# Fitting a nanobody to a strand edge on a phage adaptor

How does a protein grip a surface where backbone hydrogen-bonding groups, small hydrophobic patches and charged side chains lie close together? It must cover the greasy parts while compensating every polar group it takes away from water. That is the problem posed by this site on a phage head-tail adaptor from Enterobacterales.

The target sequence: MRAGALRYRIKLYRPVISRDESGTEIVTVDYVTTVWAKAEALSHRKIRTADQQPVIEVQQFTVRPRADITINWLVEHQGRFFTVRTVDRNRPDRAIITTEADVQHDRV

The starting nanobody: QLQLVESGGGLVQAGGSLRLSCTASGSTNRMGWFRQGPGKEREFVAYINLGSGIKYYADSVKGRFTISRDNAKNTLYLQMNSLKSEDTAVYYCAADVSPSSPEFVWGKGTRVTVSS

The two are predicted to dock like this:
């Protein structure tokens, strides 16, 4: 993969989940590293769900190969957090990370 | 247009405390704090998702900093305890306008200086 395709710096975080005294969920983010990435917004208006049309921003990040990134890691891009949903490592020269923006509406 | 106004910065001795405030001119979806120290990249400090109530903290501030919100006043707070010299930075408030918009708004920042 050519270095010129990776135009954005993104920060990677490992999450640690806990709760405060009131039972509110707290996510502590452990900074891992900053890497160069290709960033592509996917059309989230075209993603169909079983019950409605929520607006979910999906970002796809392409980075050099890494074994450590897993589901629920966080990506910071331009001050916004995105949660890792999949990591595709089928090609040996890259990792393709599909993420969703942290939106107001949570689903279990 | 959403506007964010930070206050509460200042000079404080190591081990001391400060509370930063950020007042929004309108409704917000997500609000948080970032900081930029001298000669350093901007880094994440703390964030709250106002819909879910989930709070996010950088590991470097966990246990020392507490984020909270007064919904009636549209004001986000950052309580900073046990301050260290490495906490010296300009602290920026940031917020989303709506869940469906990618637009982020940044405040102008409030300076925190922690002396030894």
């Amino acid at each position: 993969m050519r270095a010129g395709a990776l135009r954005y710096r993104i920060k990677l975080y490992r999450p640690v989940i806990s709760r405060d005294e009131s039972g509110t969920e707290i996510v502590t983010v452990d900074y891992v590293t900053t890497v160069w990435a290709k960033a592509e917004a996917l059309s989230h208006r075209k993603i169909r769900t079983a019950d409605q049309q929520p607006v979910i921003e999906v970002q796809q990040f392409t980075v050099r190969p890494r074994a450590d990134i897993t589901i629920n890691w966080l990506v910071e891009h331009q001050g916004r957090f995105f949660t890792v949903r999949t990591v595709d490592r089928n090609r040996p020269d890259r990792a393709i990370i599909t993420t969703e923006a942290d939106v107001q509406h949570d689903r279990v | 247009q959403l506007q964010l106004v930070e206050s509460g910065g200042g000079l404080v001795q190591a081990g001391g405390s400060l509370r930063l405030s950020c007042t929004a001119s309108g409704s917000t979806n997500r609000m948080g704090w970032f900081r930029q120290g001298p000669g350093k990249e901007r880094e994440f400090v703390a964030y709250i998702n106002l819909g879910s109530g989930i709070k996010y903290y950088a590991d470097s501030v966990k246990g020392r900093f507490t984020i909270s919100r007064d919904n009636a006043k549209n004001t986000l707070y950052l309580q900073m305890n046990s301050l260290k010299s490495e906490d010296t930075a300009v602290y920026y408030c940031a917020a989303d306008v709506s869940p469906s918009s990618p637009e982020f708004v940044w405040g102008k920042g409030t300076r925190v200086t922690v002396s030894s």

All structures and outcomes here are computed, so even a believable effect on binding remains an unmeasured prediction. Residues are numbered sequentially along each chain, without an antibody scheme.

In the starting model, the backbones of binder Lys55, Tyr57 and Asp59 pair with the target strand running from Glu25 to Val29. Binder Phe44 lies against target Val29 and Phe81, while binder Phe34 and Trp106 cover target Gly79. Each mutant is made from, and compared with, the best design so far.

## The paired strands and nearby loops

What happens with Y56H, in the binder strand leaving the second antigen-binding loop, CDR2? The mutation is predicted to be harmful. Tyr56 rests on target Val27 and Leu74, whereas the histidine mutant cannot be placed reliably on the target. A smaller, more polar ring probably covers that hydrophobic patch less well.

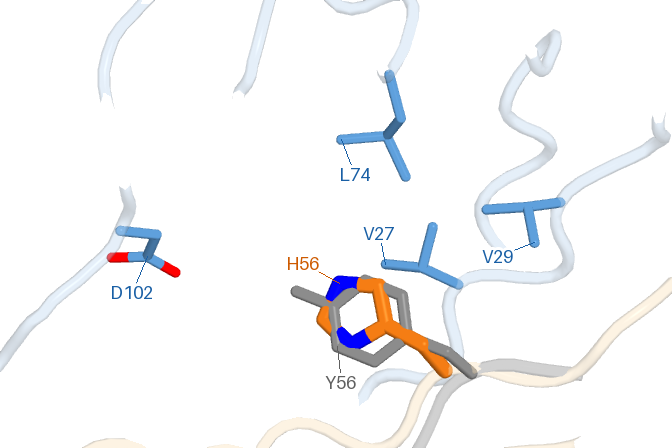
Y56H near target Val27, Val29 and Leu74, with the old side chain gray, the new one orange and target residues blue. These views use one predicted model apiece and draw its polar contacts as dashes; the description keeps to bonds found in a majority of the models.

What about S52T in CDR2, together with the charge reversal K55E? This pair is predicted to be very harmful, and the docking becomes uncertain. Ser52 has no lasting contact, but the backbone of Lys55 bonds to target Glu25 and Val27. Placing an acid beside Glu25 may cause repulsion, although the two mutations are not tested separately.

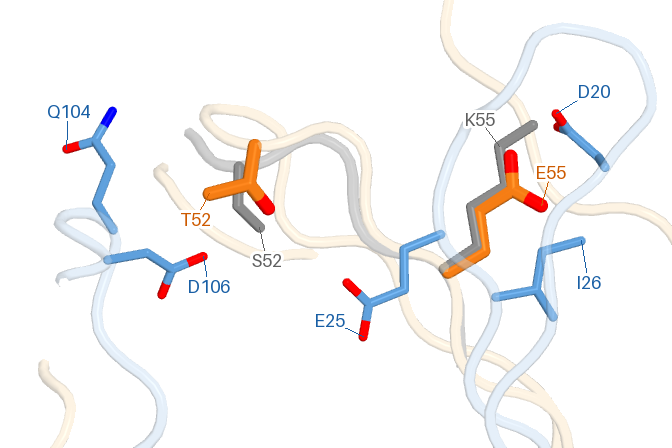
K55E and S52T, overlaid on the earlier pose, with target Asp20, Glu25 and Ile26.

Suppose Y56L is combined with P102M in the third loop, CDR3: what then? The prediction is a very harmful change, with no dependable binding arrangement. Pro102 only grazes target Glu57 and Arg80, while Tyr56 covers target Val27 and Leu74. Leucine is hydrophobic but lacks a broad ring, and removing proline may loosen the loop, so either could be responsible.

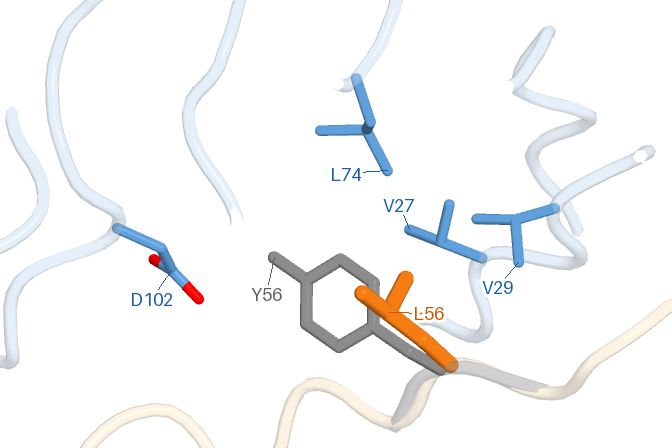
Y56L, overlaid on the earlier pose, with target Val27, Val29 and Leu74.

How does CDR3 respond to P99D alone? Aspartate here is predicted to be harmful. Pro99 merely brushes target Gln104, and the mutant's placement is unclear, so contacts do not explain the result. Extra negative charge may be unwelcome at a site with several acidic residues.

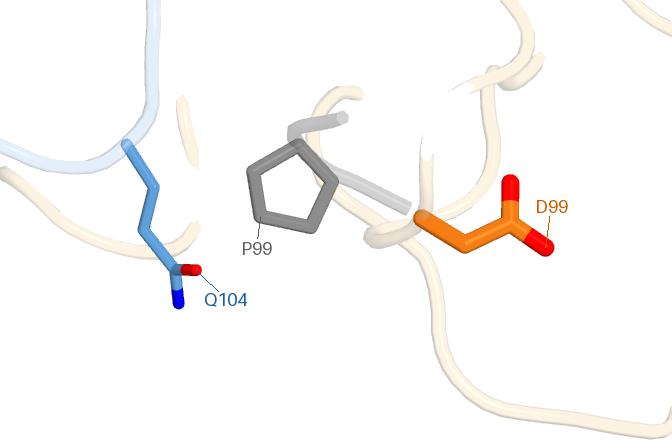
P99D, overlaid on the earlier pose, with target Gln104.

Does I54L, an exchange of isomers in CDR2, make a difference? It is predicted to be harmful. Ile54 leans on target Glu25, but the leucine mutant yields no trustworthy complex. Isoleucine branches at its beta carbon, which favors an extended backbone and may help the neighboring residues pair with the target strand.

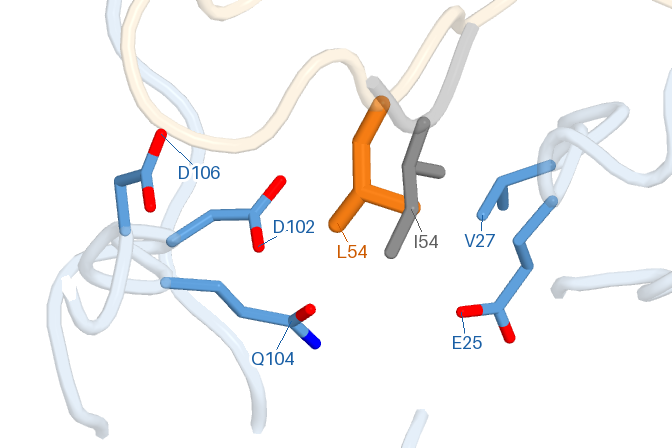
I54L with target Glu25, Val27 and Gln104.

What do the larger side chains of N49M and Y56W do on either side of CDR2? Together they are predicted to be very harmful. Asn49 hydrogen-bonds to target Asp102 and Tyr56 fits against target Val27 and Leu74, while the mutant has no settled position. Methionine cannot supply that bond, and tryptophan may be too bulky, but their shares are unknown.

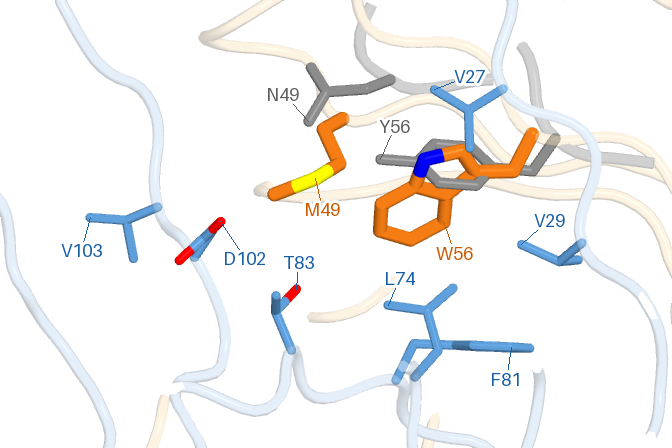
Y56W and N49M with target Val27, Leu74, Phe81 and Asp102.

And if N49G simply removes that side chain? This mutation is predicted to be harmful, leaving the docking in doubt. Glycine has no side-chain amide to offer target Asp102, and its flexibility may also unsettle the base of CDR2.

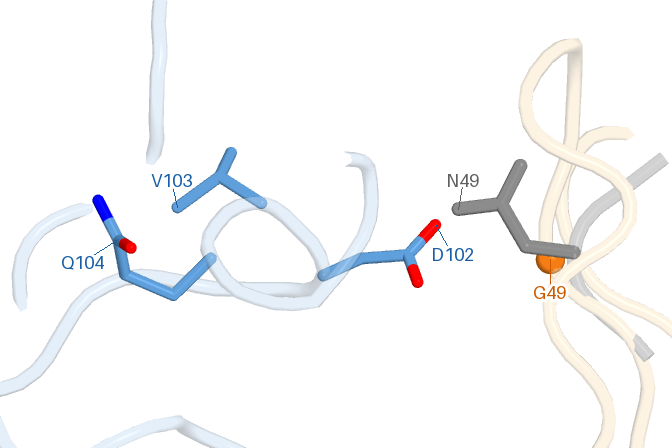
N49G with target Asp102, Val103 and Gln104.

## Around target Arg80

What follows from R30G in the first loop, CDR1? It is predicted to be harmless but brings no gain, so the starting design stays. Arg30 touches target Asp102 and bonds to its backbone, yet sits near the like charge of target Arg80. Gly30 makes no stable contact, and binder Tyr47 and Tyr56 slip off target Phe81 and Leu74, respectively. Relief from repulsion may offset these losses.

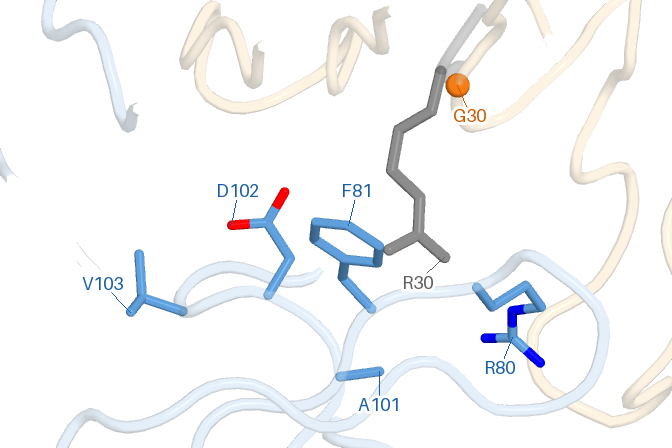
R30G with target Arg80, Phe81 and Asp102.

How does F104M, which trades a ring for a flexible chain late in CDR3, fare? It is predicted to be helpful, and this mutant becomes the best design so far. Phe104 lies against target Arg80, whereas Met104 reaches both Arg80 and Gly79. Methionine can presumably bend along the arginine's hydrocarbon stem and onto the backbone that glycine leaves exposed.

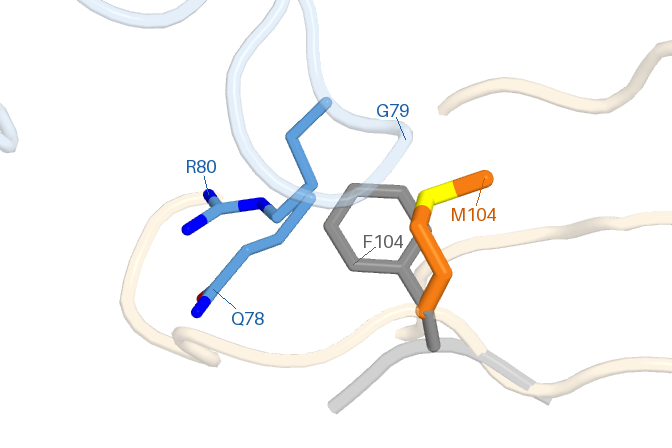
F104M with target Gln78, Gly79 and Arg80.

What of a different ring at that position, M104Y? Tyrosine is predicted to be harmful, so methionine stays. Both touch target Gly79 and Arg80, but in the mutant binder Arg30 no longer rests on target Asp102. A rigid ring may reach the same partners only by shifting the fit elsewhere.

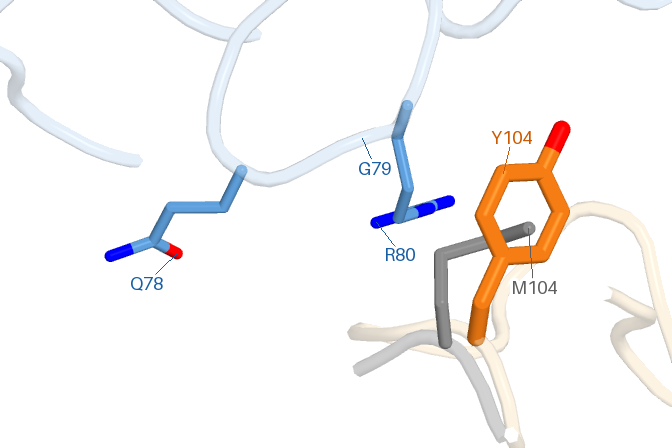
M104Y with target Gln78, Gly79 and Arg80.

## The strand edge and CDR3

Can lysine stand in for tyrosine, as in Y56K? The exchange is predicted to be very harmful. Where Tyr56 covers target Val27 and Leu74, the mutant finds no convincing fit. As with histidine, the likely difficulty is a more polar side chain on a greasy patch, here with a full charge.

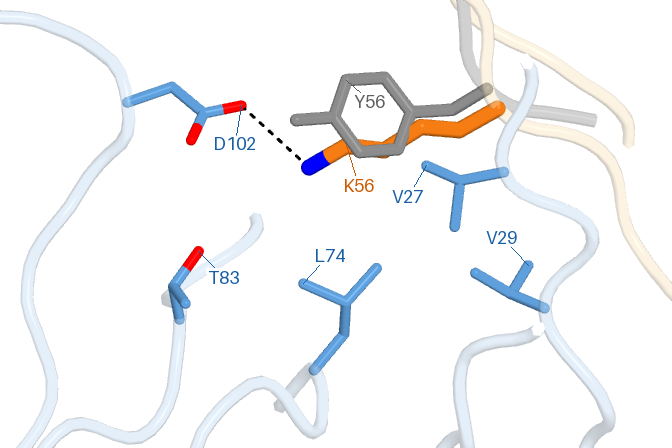
Y56K with target Val27, Val29 and Leu74.

What happens when I54T in CDR2 accompanies S98G in CDR3? The pair is predicted to be helpful, and both mutations are carried forward. Thr54 keeps isoleucine's beta branch and its contact with target Glu25, and adds a hydrogen bond to that residue. Neither serine nor glycine at 98 holds a steady contact.

Elsewhere, binder Lys55 settles against target Thr24 and Ile26, and binder Asp96 forms a salt bridge with target Arg80, though binder Arg30 loses its packing against target Asp102. Glycine might let CDR3 rearrange, but neither mutation can take the credit alone.

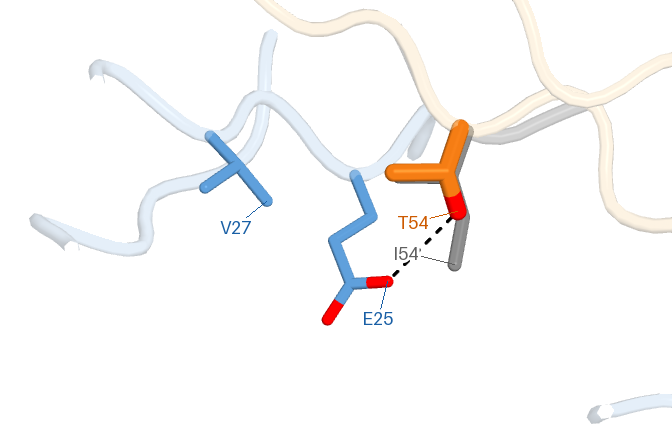
I54T with target Glu25 and Val27.

What is the effect of taking an acid out of CDR3 with E103G? The change is predicted to be helpful and joins the best design so far. Residue 103 only skims target Arg80 before and after, but binder Pro99 now presses against target Glu57. The benefit seems indirect, perhaps from a more pliable, less negative loop.

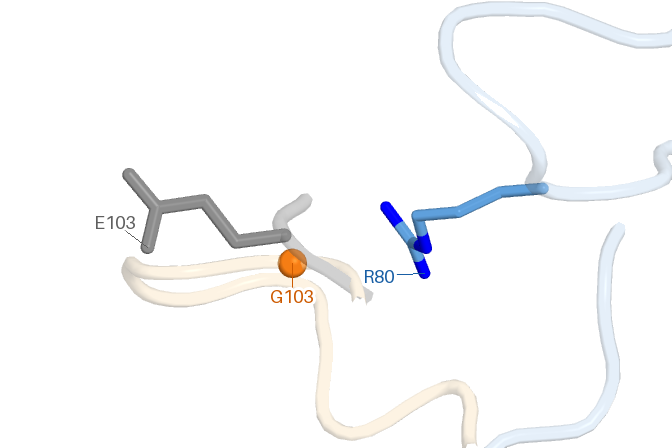
E103G with target Arg80.

Suppose K55T in the paired strand comes with the reversion G98S: how does that go? The combination is predicted to be very harmful, with no reliable docking. Threonine is probably too short to copy lysine's contacts with target Thr24 and Ile26. Gly98 scarcely meets target Glu57 and Arg80, but serine could restrict the loop, so the cause remains unresolved.

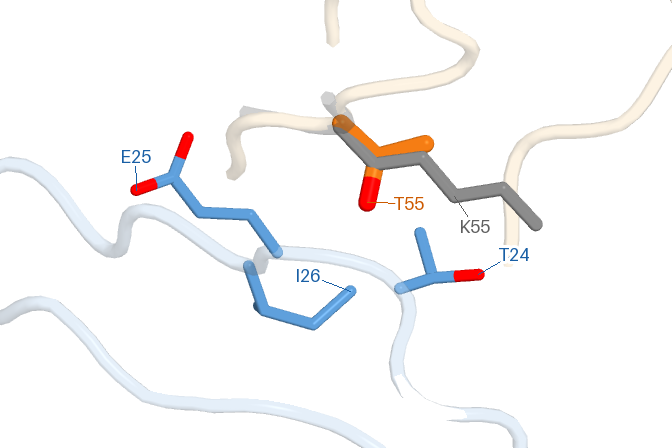
K55T, overlaid on the earlier pose, with target Thr24, Glu25 and Ile26.

How about enlarging two loop residues with T54Y and G98E? This too is predicted to be very harmful, and no clear complex emerges. Tyrosine is unlikely to reproduce threonine's close hydrogen bond to target Glu25, while glutamate adds bulk and negative charge near target Glu57. Either could matter.

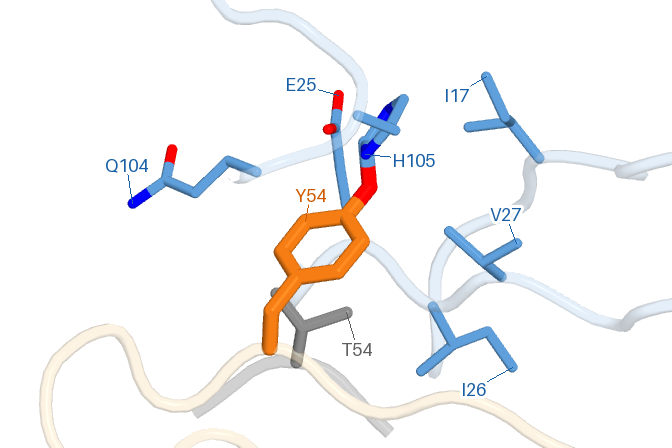
T54Y with target Glu25, Ile26 and Val27.

Would a positive residue, introduced alone as G98R, behave differently? Arginine is also predicted to be very harmful, leaving the binder without a credible placement. Since Gly98 hardly touches target Glu57 and Arg80, its value probably lies in smallness or backbone freedom. Arginine could also repel Arg80.

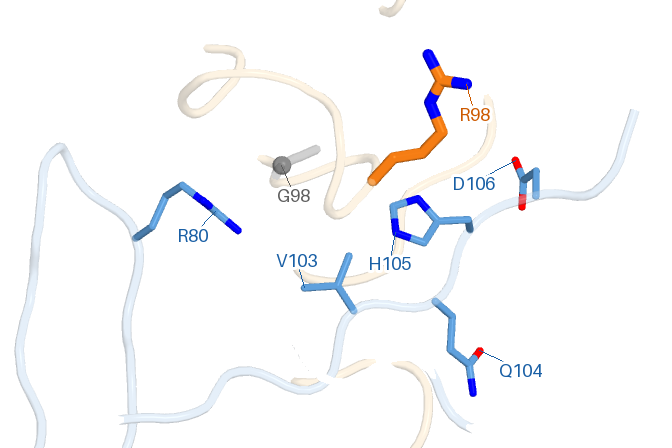
G98R, overlaid on the earlier pose, with target Arg80, Val103 and Gln104.

## The rim near target Glu57 and Asp102

What does an aromatic ring do one position along, in P99Y? It is predicted to be harmless, with no advantage, and proline is retained. Pro99 contacts target Glu57, while Tyr99 also reaches target Ala41 and His44, and binder Asn29 gains a hydrogen bond to the backbone of target Asp102. These added contacts do not explain the unchanged outcome.

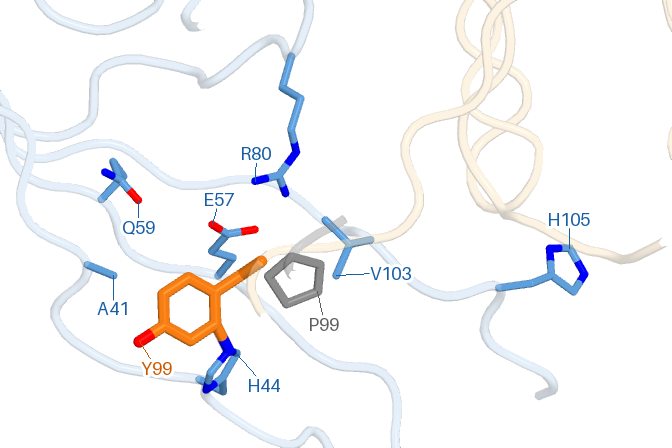
P99Y with target Ala41, His44 and Glu57.

What if both CDR3 glycines receive side chains, through G98D and G103S? The predicted effect is harmful. Asp98 lacks even glycine's glancing contacts, and Ser103 still only brushes target Arg80. Binder Glu41 gains a salt bridge to target Arg9, but binder Asp96 loses its packing against Arg80. One or both mutations may make the loop less adaptable.

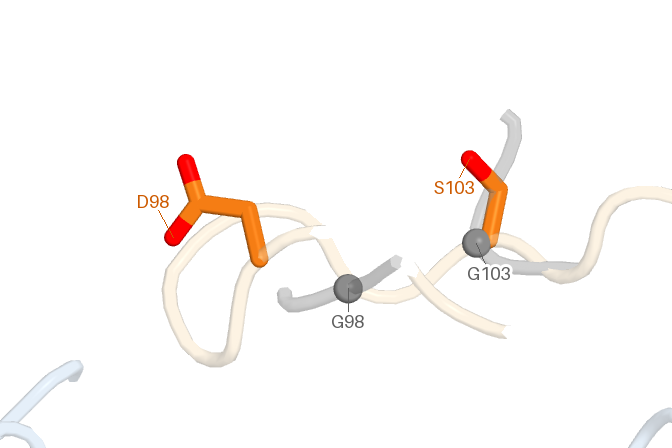
G98D and G103S, with the old binder overlaid on the new pose and no target residue near enough to draw.

How does N49D, turning an amide into an acid at the base of CDR2, come out? It is predicted to be harmless, though no improvement, and is not kept. In this background Asn49 only grazes target Asp102, and Asp49 has no persistent contact. With the starting design's hydrogen bond already gone, there is apparently little to lose.

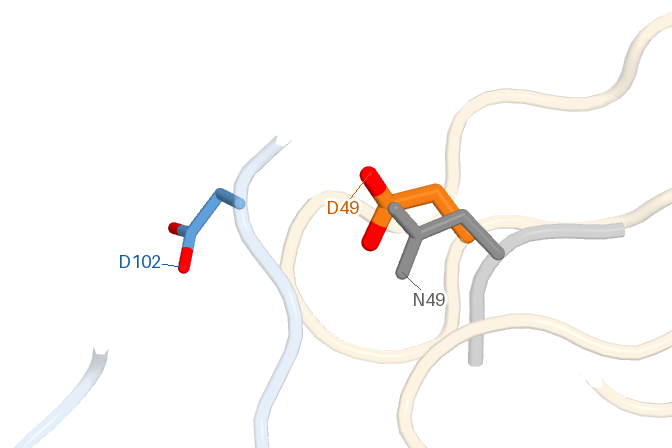
N49D with target Asp102.

## The whole interface

The best design overall carries I54T, S98G, E103G and F104M. It is predicted to be far better than the start, with a confidently modelled interface.

Its sequence: QLQLVESGGGLVQAGGSLRLSCTASGSTNRMGWFRQGPGKEREFVAYINLGSGTKYYADSVKGRFTISRDNAKNTLYLQMNSLKSEDTAVYYCAADVGPSSPGMVWGKGTRVTVSS

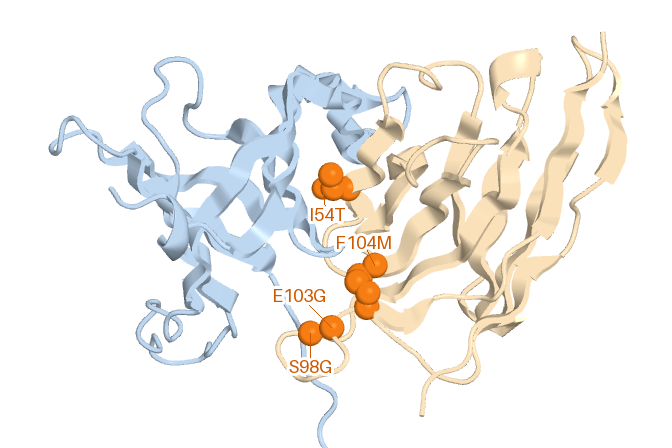
The final complex, with the target pale blue, the binder pale orange and side chains that differ from the start as orange spheres.

So what does this target want from a binder? The predictions favor backbone pairing from binder residues 55, 57 and 59 to target Glu25, Val27 and Val29. Alongside it, they favor a beta-branched residue at 54 that can hydrogen-bond to target Glu25, a long lysine at 55, and tyrosine at 56 over target Val27 and Leu74. Around target Gly79 and Arg80, the favored design offers flexible Met104, a salt bridge from Asp96 and the framework's aromatic rings, with glycines at 98 and 103 probably helping CDR3 to fit.

The predictions discourage histidine or lysine at binder position 56, leucine at 54, glycine at 49, arginine at 98, aspartate at 99 and a return to rings at 104. Replacing Lys55 also looks risky, though it is tested only in pairs. Extra contacts at the rim bring no predicted gain by themselves, so the priority is a close fit along the strand and around target Arg80.